# Nanobody side chains against a DUF3168 protein

The target was a DUF3168 domain-containing protein from Brevundimonas.

Target sequence: MSDVAGVLVKAVVAALAADEAVKALLGDPVRVFDVPPKGALASYLLVGRGVEVPLNAEGGGAEVTLSLSVVSRFSGQEEARAVVAAVRSALDGLAVSDDGVTGCLRVRGAEVFSGSDGRGAYGVLRLRAVMEG

Starting nanobody, numbered sequentially rather than by an antibody scheme: EVQLVESGGGLVQPGRSLTLSCAASGFTSSDLTVGWYRQAPGKQRELVAAIFGGDPYYADSVKGRFTISRDNAKNSIYLQMNSLRPEDTALYYCAAGEQFLGDFDYWGQGTQVTVSS

Co-folded model of the target and the binder:
């Protein structure tokens, strides 16, 4: 089932694009991308590719892991932490049901890293879902 | 094929410095995200420092003590580690990927850093 990761990624992007707290931080339309935007001066979130690992279950279940990256342009870590919190709130426990695939998403961890000289910050969220189709 | 080979690890006393090097070959793009991870025994691997979009980023536990740098002409990635502490003891990995931090496709075998008196 090579498409379960794609279903998860699509659901994540849609949930972030609809979330009011995420939009308050990353704009409307939301600055969520799958490749780094060239010349971006504003903060944004990047969606990594899903990594699918089949479970030892005859029903075709899979574990999908996914990383999200927050690129914050503000001094200090406060914006990056706020984005991480909003994303965690929007995604943890998200039910996915699309294209014959179902699953539940969990946020497994998050970290924020400081840029050099106090400029900017970088956040990472690690997501995990068990998907069935 | 991309290969990453770390060197420069060793046994050092607390408060001393080490420089880790990562020789990279087979890169298809100079836009690769690069980073250093570490894994202590029985713990999960954690990101220590990375370069994304040309800018360095650091874990809070190493900020102000470690410096990541990249020399594209030599295809090399460096981690300067100053003021080493026992909790810095770990196997240090160089990593690279065409995606974002957290999505690294290529990993070195690791170089051991042990900080002990």
């Amino acid at each position: 089932m090579s498409d379960v990761a794609g279903v998860l990624v699509k659901a994540v992007v849609a949930a972030l694009a609809a979330d009011e707290a995420v939009k308050a931080l990353l704009g409307d339309p939301v600055r969520v991308f799958d490749v780094p935007p060239k010349g971006a001066l504003a903060s944004y979130l990047l969606v990594g590719r899903g990594v699918e690992v089949p479970l030892n279950a005859e029903g075709g279940g899979a574990e999908v892991t996914l990383s999200l990256s927050v690129v914050s342009r503000f001094s200090g870590q406060e914006e990056a932490r706020a984005v991480v919190a909003a994303v965690r709130s929007a995604l943890d426990g998200l039910a996915v049901s699309d294209d014959g695939v179902t699953g539940c998403l969990r946020v497994r961890g998050a970290e924020v890293f400081s840029g050099s000289d106090g400029r900017g910050a970088y956040g990472v969220l690690r997501l995990r879902a068990v998907m069935e189709g | 094929e991309v290969q990453l080979v770390e060197s420069g690890g060793g046994l050092v006393q607390p408060g001393r410095s080490l420089t880790l090097s990562c020789a990279a070959s087979g890169f298809t793009s100079s836009d690769l995200t690069v980073g250093w991870y570490r894994q202590a025994p029985g713990k999960q691997r954690e990101l220590v420092a990375a370069i994304f979009g040309g800018d360095p980023y650091y874990a809070d536990s190493v900020k102000g003590r470690f410096t990541i740098s990249r020399d594209n002409a030599k295809n090399s990635i460096y981690l300067q580690m100053n003021s080493l502490r026992p909790e810095d003891t770990a196997l240090y990995y160089c990593a690279a990927g065409e995606q974002f931090l957290g999505d690294f496709d290529y990993w070195g075998q690791g170089t051991q850093v042990t900080v002990s008196s």

Every structure and binding outcome here was predicted by computation, and none was measured.

## The CDR2 and CDR3 loops

The first mutant combined Y58L in the binder's CDR2 loop with Q99E and L101E in CDR3. The starting design, which served as the template (the best design so far), had no reliable placement on the target, so the old residues had no assignable contacts. Computed binding went down. The mutant was not reliably placed either, leaving the cause open.

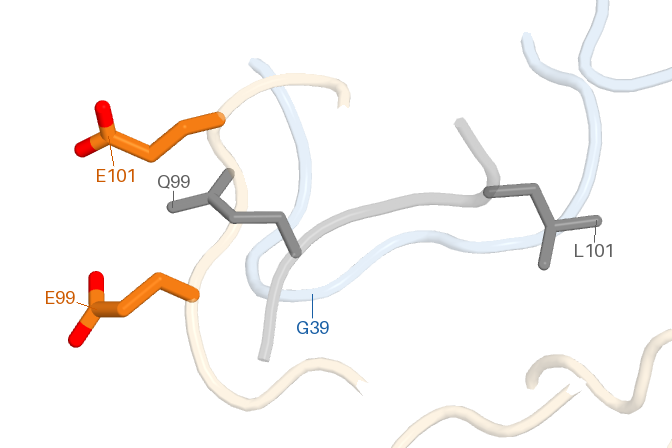
An overlay of L101E and Q99E with target Gly39, with old side chains in gray, new ones in orange and target residues in blue. Only one of the repeated predictions is pictured each time, with dashes for its possible hydrogen bonds; the description keeps to bonds found in a majority of the models.

Next, F52Y added a hydroxyl to one CDR2 ring while Y58A removed another ring. The pair was computed to be unfavorable, with no trustworthy contacts to explain why.

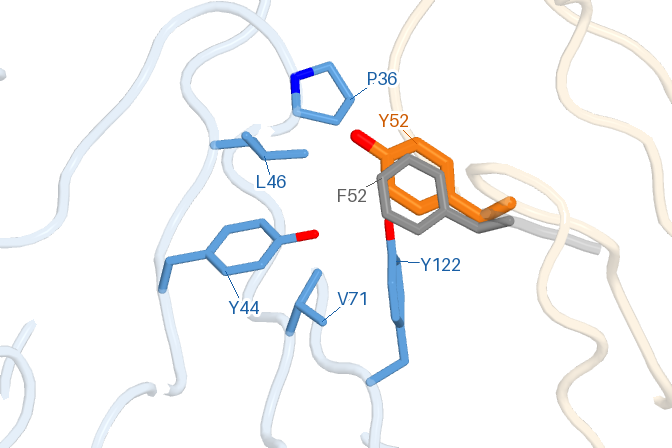
F52Y with target Pro36, Tyr44, Leu46, Val71 and Tyr122.

A59W and Q99W put a tryptophan in each loop, and D103N removed a negative charge from CDR3. By the model, this mutant was less likely to bind. Its position on the target stayed uncertain.

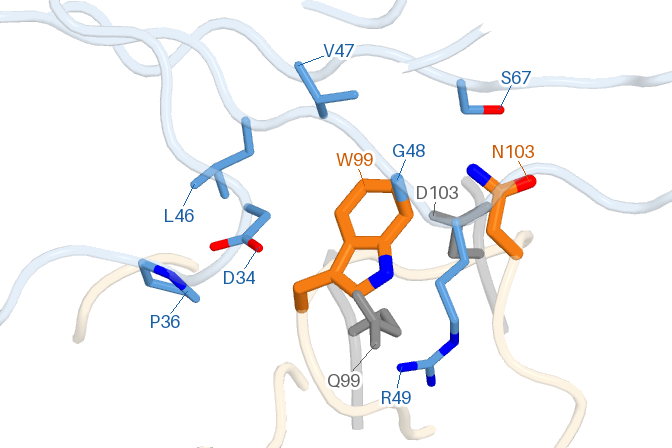
Q99W and D103N with target Asp34, Pro36, Leu46 and Arg49.

D55E lengthened a CDR2 acid, Y57F removed a nearby hydroxyl, and D105L made a CDR3 acid hydrophobic. Computed binding fell, again without a dependable structure.

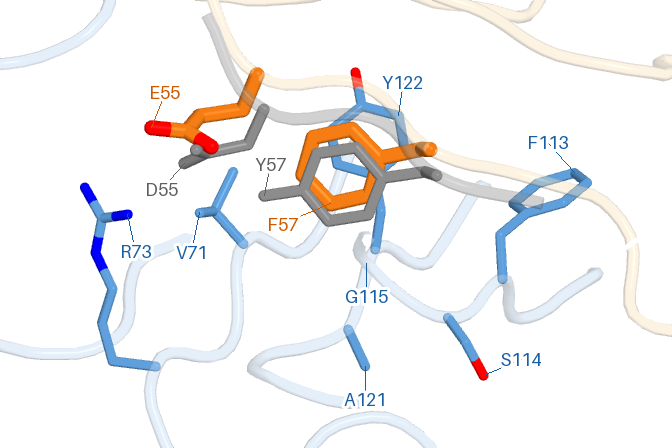
Y57F and D55E with target Arg73, Ser114, Gly115 and Tyr122.

F52I and Y57H exchanged two large CDR2 aromatics for a branched side chain and a smaller, polar ring. The model rated binding less likely. Lost aromatic surface may have mattered, though no contacts could confirm it.

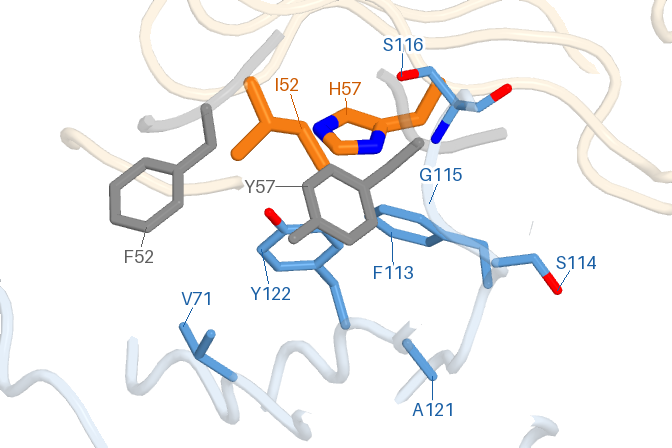
Y57H and F52I with target Val71, Phe113, Ser114 and Tyr122.

Y57E brought a negative charge to CDR2, while D103E lengthened an acid in CDR3. The combination was computed to be unfavorable, for reasons the uncertain structure left unclear.

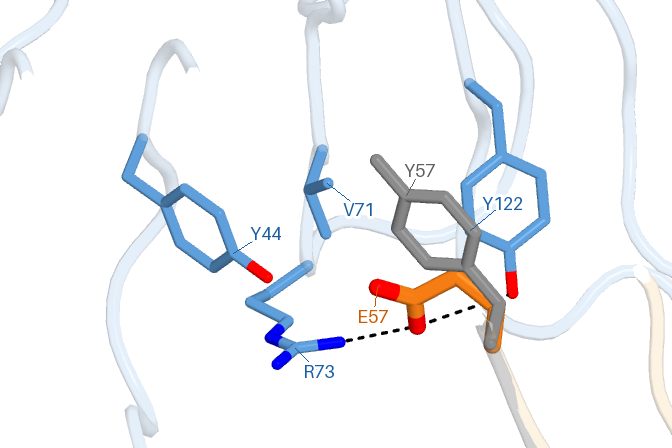
An overlay of Y57E with target Tyr44, Val71, Arg73 and Tyr122.

F52A cut a CDR2 side chain back to a methyl group, and Q99D added an acid to CDR3. Computed binding dropped, and no convincing binding mode emerged.

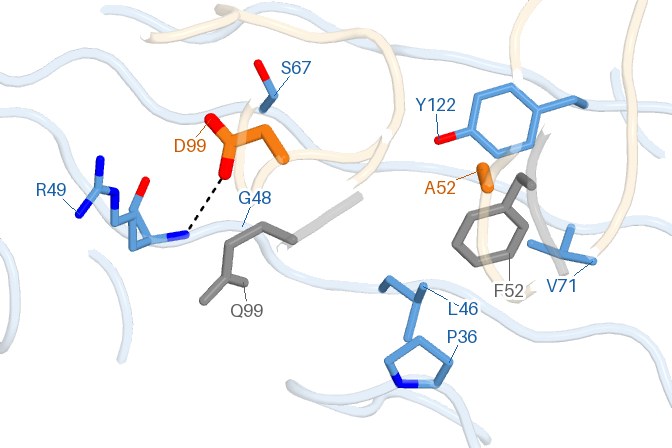
F52A and Q99D with target Pro36, Leu46, Arg49 and Tyr122.

A59Y alone put a large ring in place of a small CDR2 side chain. It made the nanobody less likely to bind, by the model. The position may have little room, although the placement was too doubtful to show a clash.

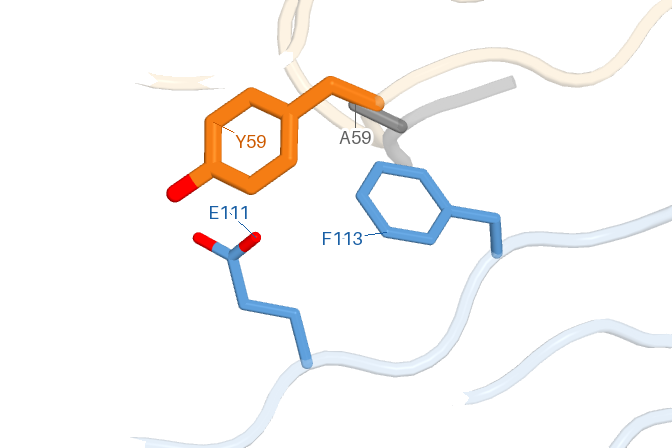
A59Y with target Glu111 and Phe113.

P56N and Y58M replaced a rigid proline and an aromatic ring in CDR2 with more flexible residues. Computed binding declined, with no reliable contacts to interpret. The starting design remained the template.

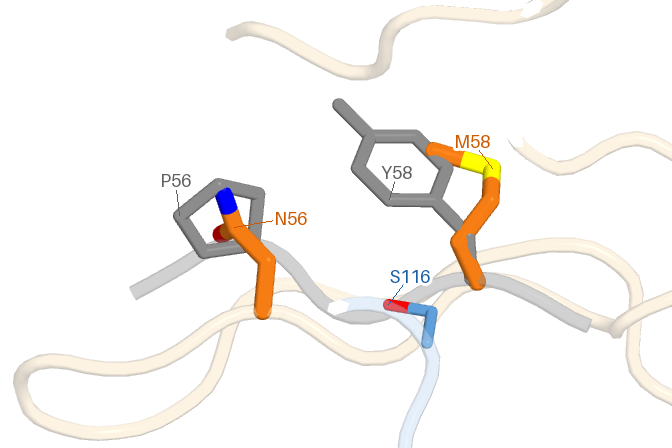
An overlay of Y58M and P56N with target Ser116.

## The middle of CDR3 and the CDR2 aromatics

F100I and L101I placed two isoleucines in CDR3, where the old residues had no identifiable partners. Computed binding went up sharply, and this mutant became the template. The nanobody now had a well-defined position, with its Ile100 against target Leu46 and its Ile101 grazing target Ser69 and Tyr122. Removing the bulky ring may have let the loop settle, or isoleucine's branching near the backbone may have favored a suitable shape. Neither substitution was tested alone.

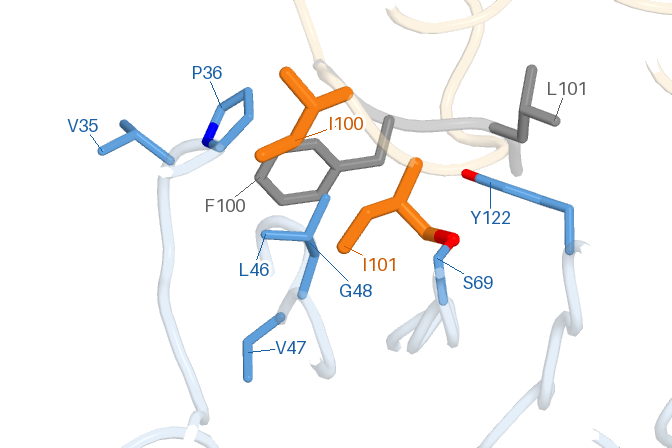
F100I and L101I with target Pro36, Leu46, Ser69 and Tyr122.

Y58L, Q99E and I101N came next. In the template, binder Tyr58 shared a backbone-to-backbone hydrogen bond with target Ser114, Gln99 brushed target Arg49, and Ile101 lightly met target Ser69 and Tyr122. By the model, the mutant was far less likely to bind. It lost its defined placement, perhaps because polar asparagine suited the spot beside target Tyr122 poorly, though the other substitutions could also have been responsible.

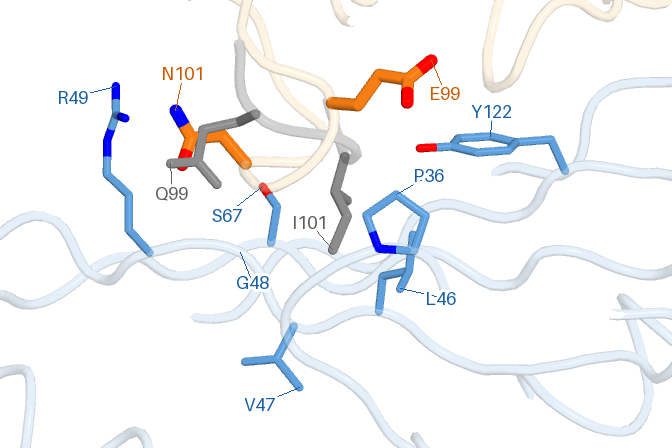
An overlay of I101N and Q99E with target Leu46, Arg49, Ser67 and Tyr122.

F52W and Y57F kept both CDR2 positions aromatic. Binder Phe52 had nestled among target Pro36, Leu46, Val71 and Tyr122, while binder Tyr57 lay against target Ser114, Gly115, Ala121 and Tyr122. Computed binding fell steeply, and the nanobody could no longer be placed with confidence. Tryptophan may have been too large for that hydrophobic patch, or the lost hydroxyl may have mattered.

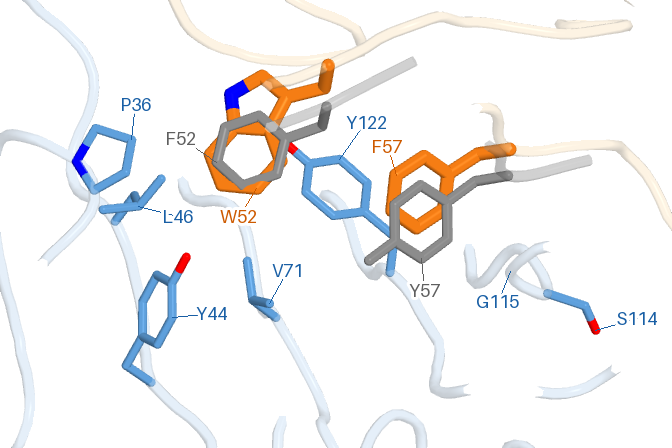
F52W and Y57F with target Pro36, Leu46, Val71, Ser114 and Tyr122.

## The loops along the target's strands

Q99W, now on its own, replaced the binder glutamine that only skimmed target Arg49. It was computed to be favorable and was carried forward. Trp99 rested against target Asp34, Val35, Pro36, Leu46 and Gly48, and hydrogen-bonded to the backbone of target Val47. Binder Ile100 gained contact with target Leu68, while Ile101 reached target Val124 and formed a backbone hydrogen bond to target Ser69. These gains apparently outweighed binder Phe52 losing its packing against target Pro36 and Val71.

The indole offered both a broad face and a hydrogen-bond donor, which probably suited this stretch of the target. Its earlier unfavorable showing may have reflected the accompanying A59W and D103N, or the different CDR3 around it.

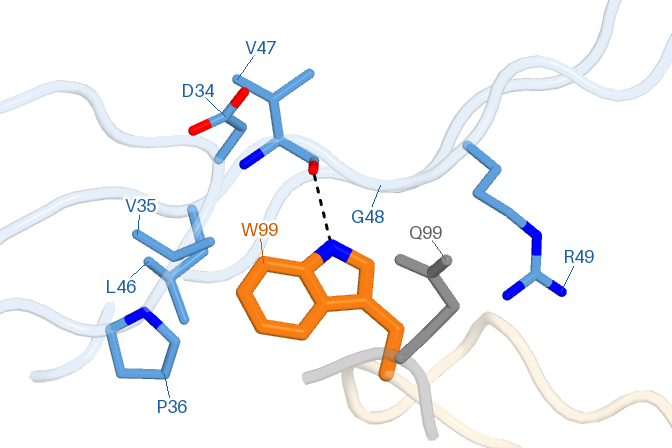
Q99W with target Asp34, Val35, Pro36, Leu46, Val47 and Gly48.

P56Q and I101Y altered both loops. Binder Pro56 had made glancing contact with target Ser114, Gly115 and Ser116. Binder Ile101 had leaned on target Tyr122 and Val124, with backbone hydrogen bonds to target Ser69 and Tyr122. The pair was computed to be strongly unfavorable, and no dependable pose remained. Tyrosine may have crowded the strands, or losing proline may have loosened CDR2.

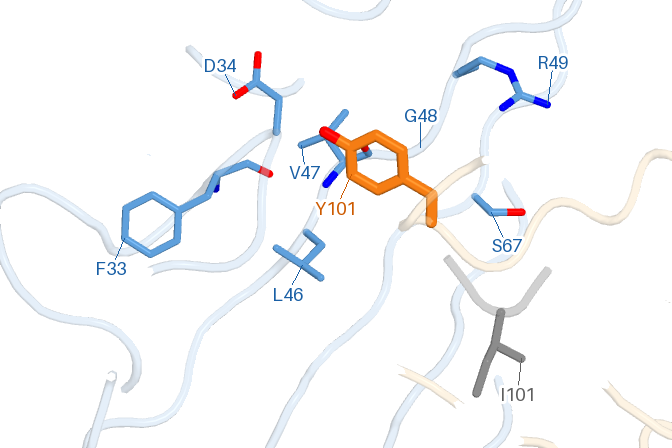
An overlay of I101Y with target Phe33, Asp34, Leu46 and Arg49.

## The start of CDR3 and position 52

E98D, W99Q and I100G shrank three consecutive binder residues. Glu98 had only just reached target Arg49, Trp99 had covered the patch around target Pro36 and Leu46, and Ile100 had contacted target Leu46, Gly48, Ser67, Leu68 and Ser69. Computed binding rose, making this the new template.

Asp98 formed a salt bridge with target Arg49, and the restored Gln99 packed against the same arginine. Gly100 made only faint contact with target Leu46, Ser69 and Tyr122, but binder Phe52 regained target Pro36 and Val71. Hydrogen bonds were lost between the binder's Ile101 backbone and target Ser69, and between binder Asp103 and the backbone of target Arg49. A slimmer, more flexible loop may have allowed the salt bridge and the Phe52 packing to coexist, though no single substitution could be credited.

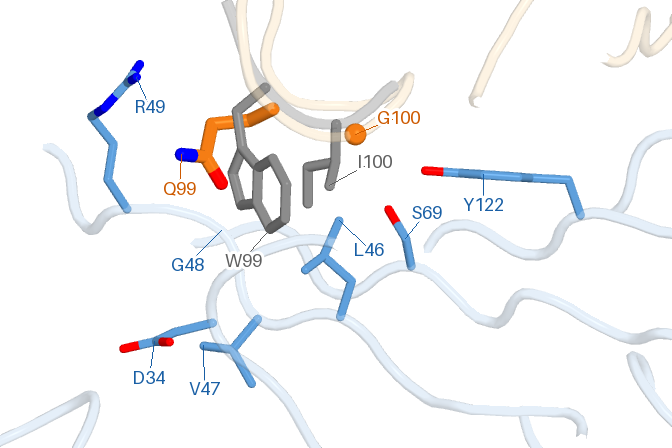
W99Q and I100G with target Leu46, Arg49, Ser69 and Tyr122.

F52L and D98R replaced the binder ring that touched target Pro36, Leu46, Val71 and Tyr122, and the acid paired with target Arg49. The model judged this mutant much less likely to bind. Leu52 kept only target Tyr122, while Arg98 made no salt bridge and merely grazed target Pro36. Binder Asp55 gained a salt bridge with target Arg73, and binder Pro56 gained packing and a backbone hydrogen bond with target Ser116. These apparently could not offset the thinner hydrophobic contact and the reversed charge.

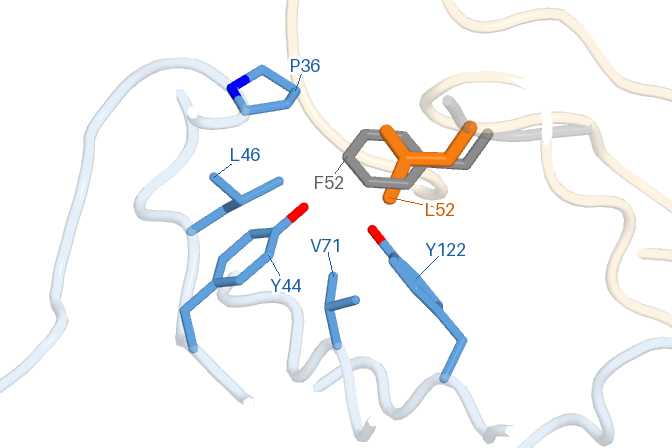
F52L with target Pro36, Tyr44, Leu46, Val71 and Tyr122.

## The whole interface

The best design overall came from the E98D, W99Q and I100G mutant. It differed from the start by E98D, F100G and L101I, and its computed binding was far higher.

Final sequence: EVQLVESGGGLVQPGRSLTLSCAASGFTSSDLTVGWYRQAPGKQRELVAAIFGGDPYYADSVKGRFTISRDNAKNSIYLQMNSLRPEDTALYYCAAGDQGIGDFDYWGQGTQVTVSS

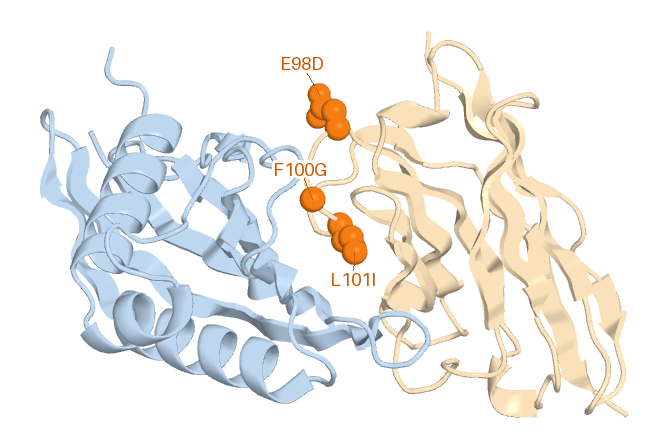
The final complex, with the target in pale blue, the binder in pale orange and side chains that differ from the start as orange spheres.

In CDR2, the predictions favored Phe52 on the hydrophobic patch of target Pro36, Leu46, Val71 and Tyr122, with Tyr57 against target Ser114, Gly115, Ala121 and Tyr122. The binder's Tyr58 backbone paired with target Ser114, and its small Ala59 sat against target Phe113. The framework contributed too, though it was never varied: Leu47 met target Phe113, Lys63 met target Ser114, and Asp60 hydrogen-bonded to target Gln77.

In CDR3, they favored the acids Asp98 and Asp105 paired with target Arg49, and hydrophobic Ile101 on target Tyr122. The backbone of binder Gly102 added hydrogen bonds to target Ser67 and Arg126. Position 100 seemed to suit something smaller than phenylalanine. Trp99 helped beside Ile100, but the compact run of Asp98, Gln99 and Gly100 ranked higher.

The predictions disfavored a large ring at binder position 59. They also went against mutants that replaced Phe52, Pro56, Tyr57 or Tyr58, or that carried a positive charge at 98, an acid at 99, or a polar or bulky residue at 101. Those substitutions always came with others, so each is a weaker warning than the one at position 59.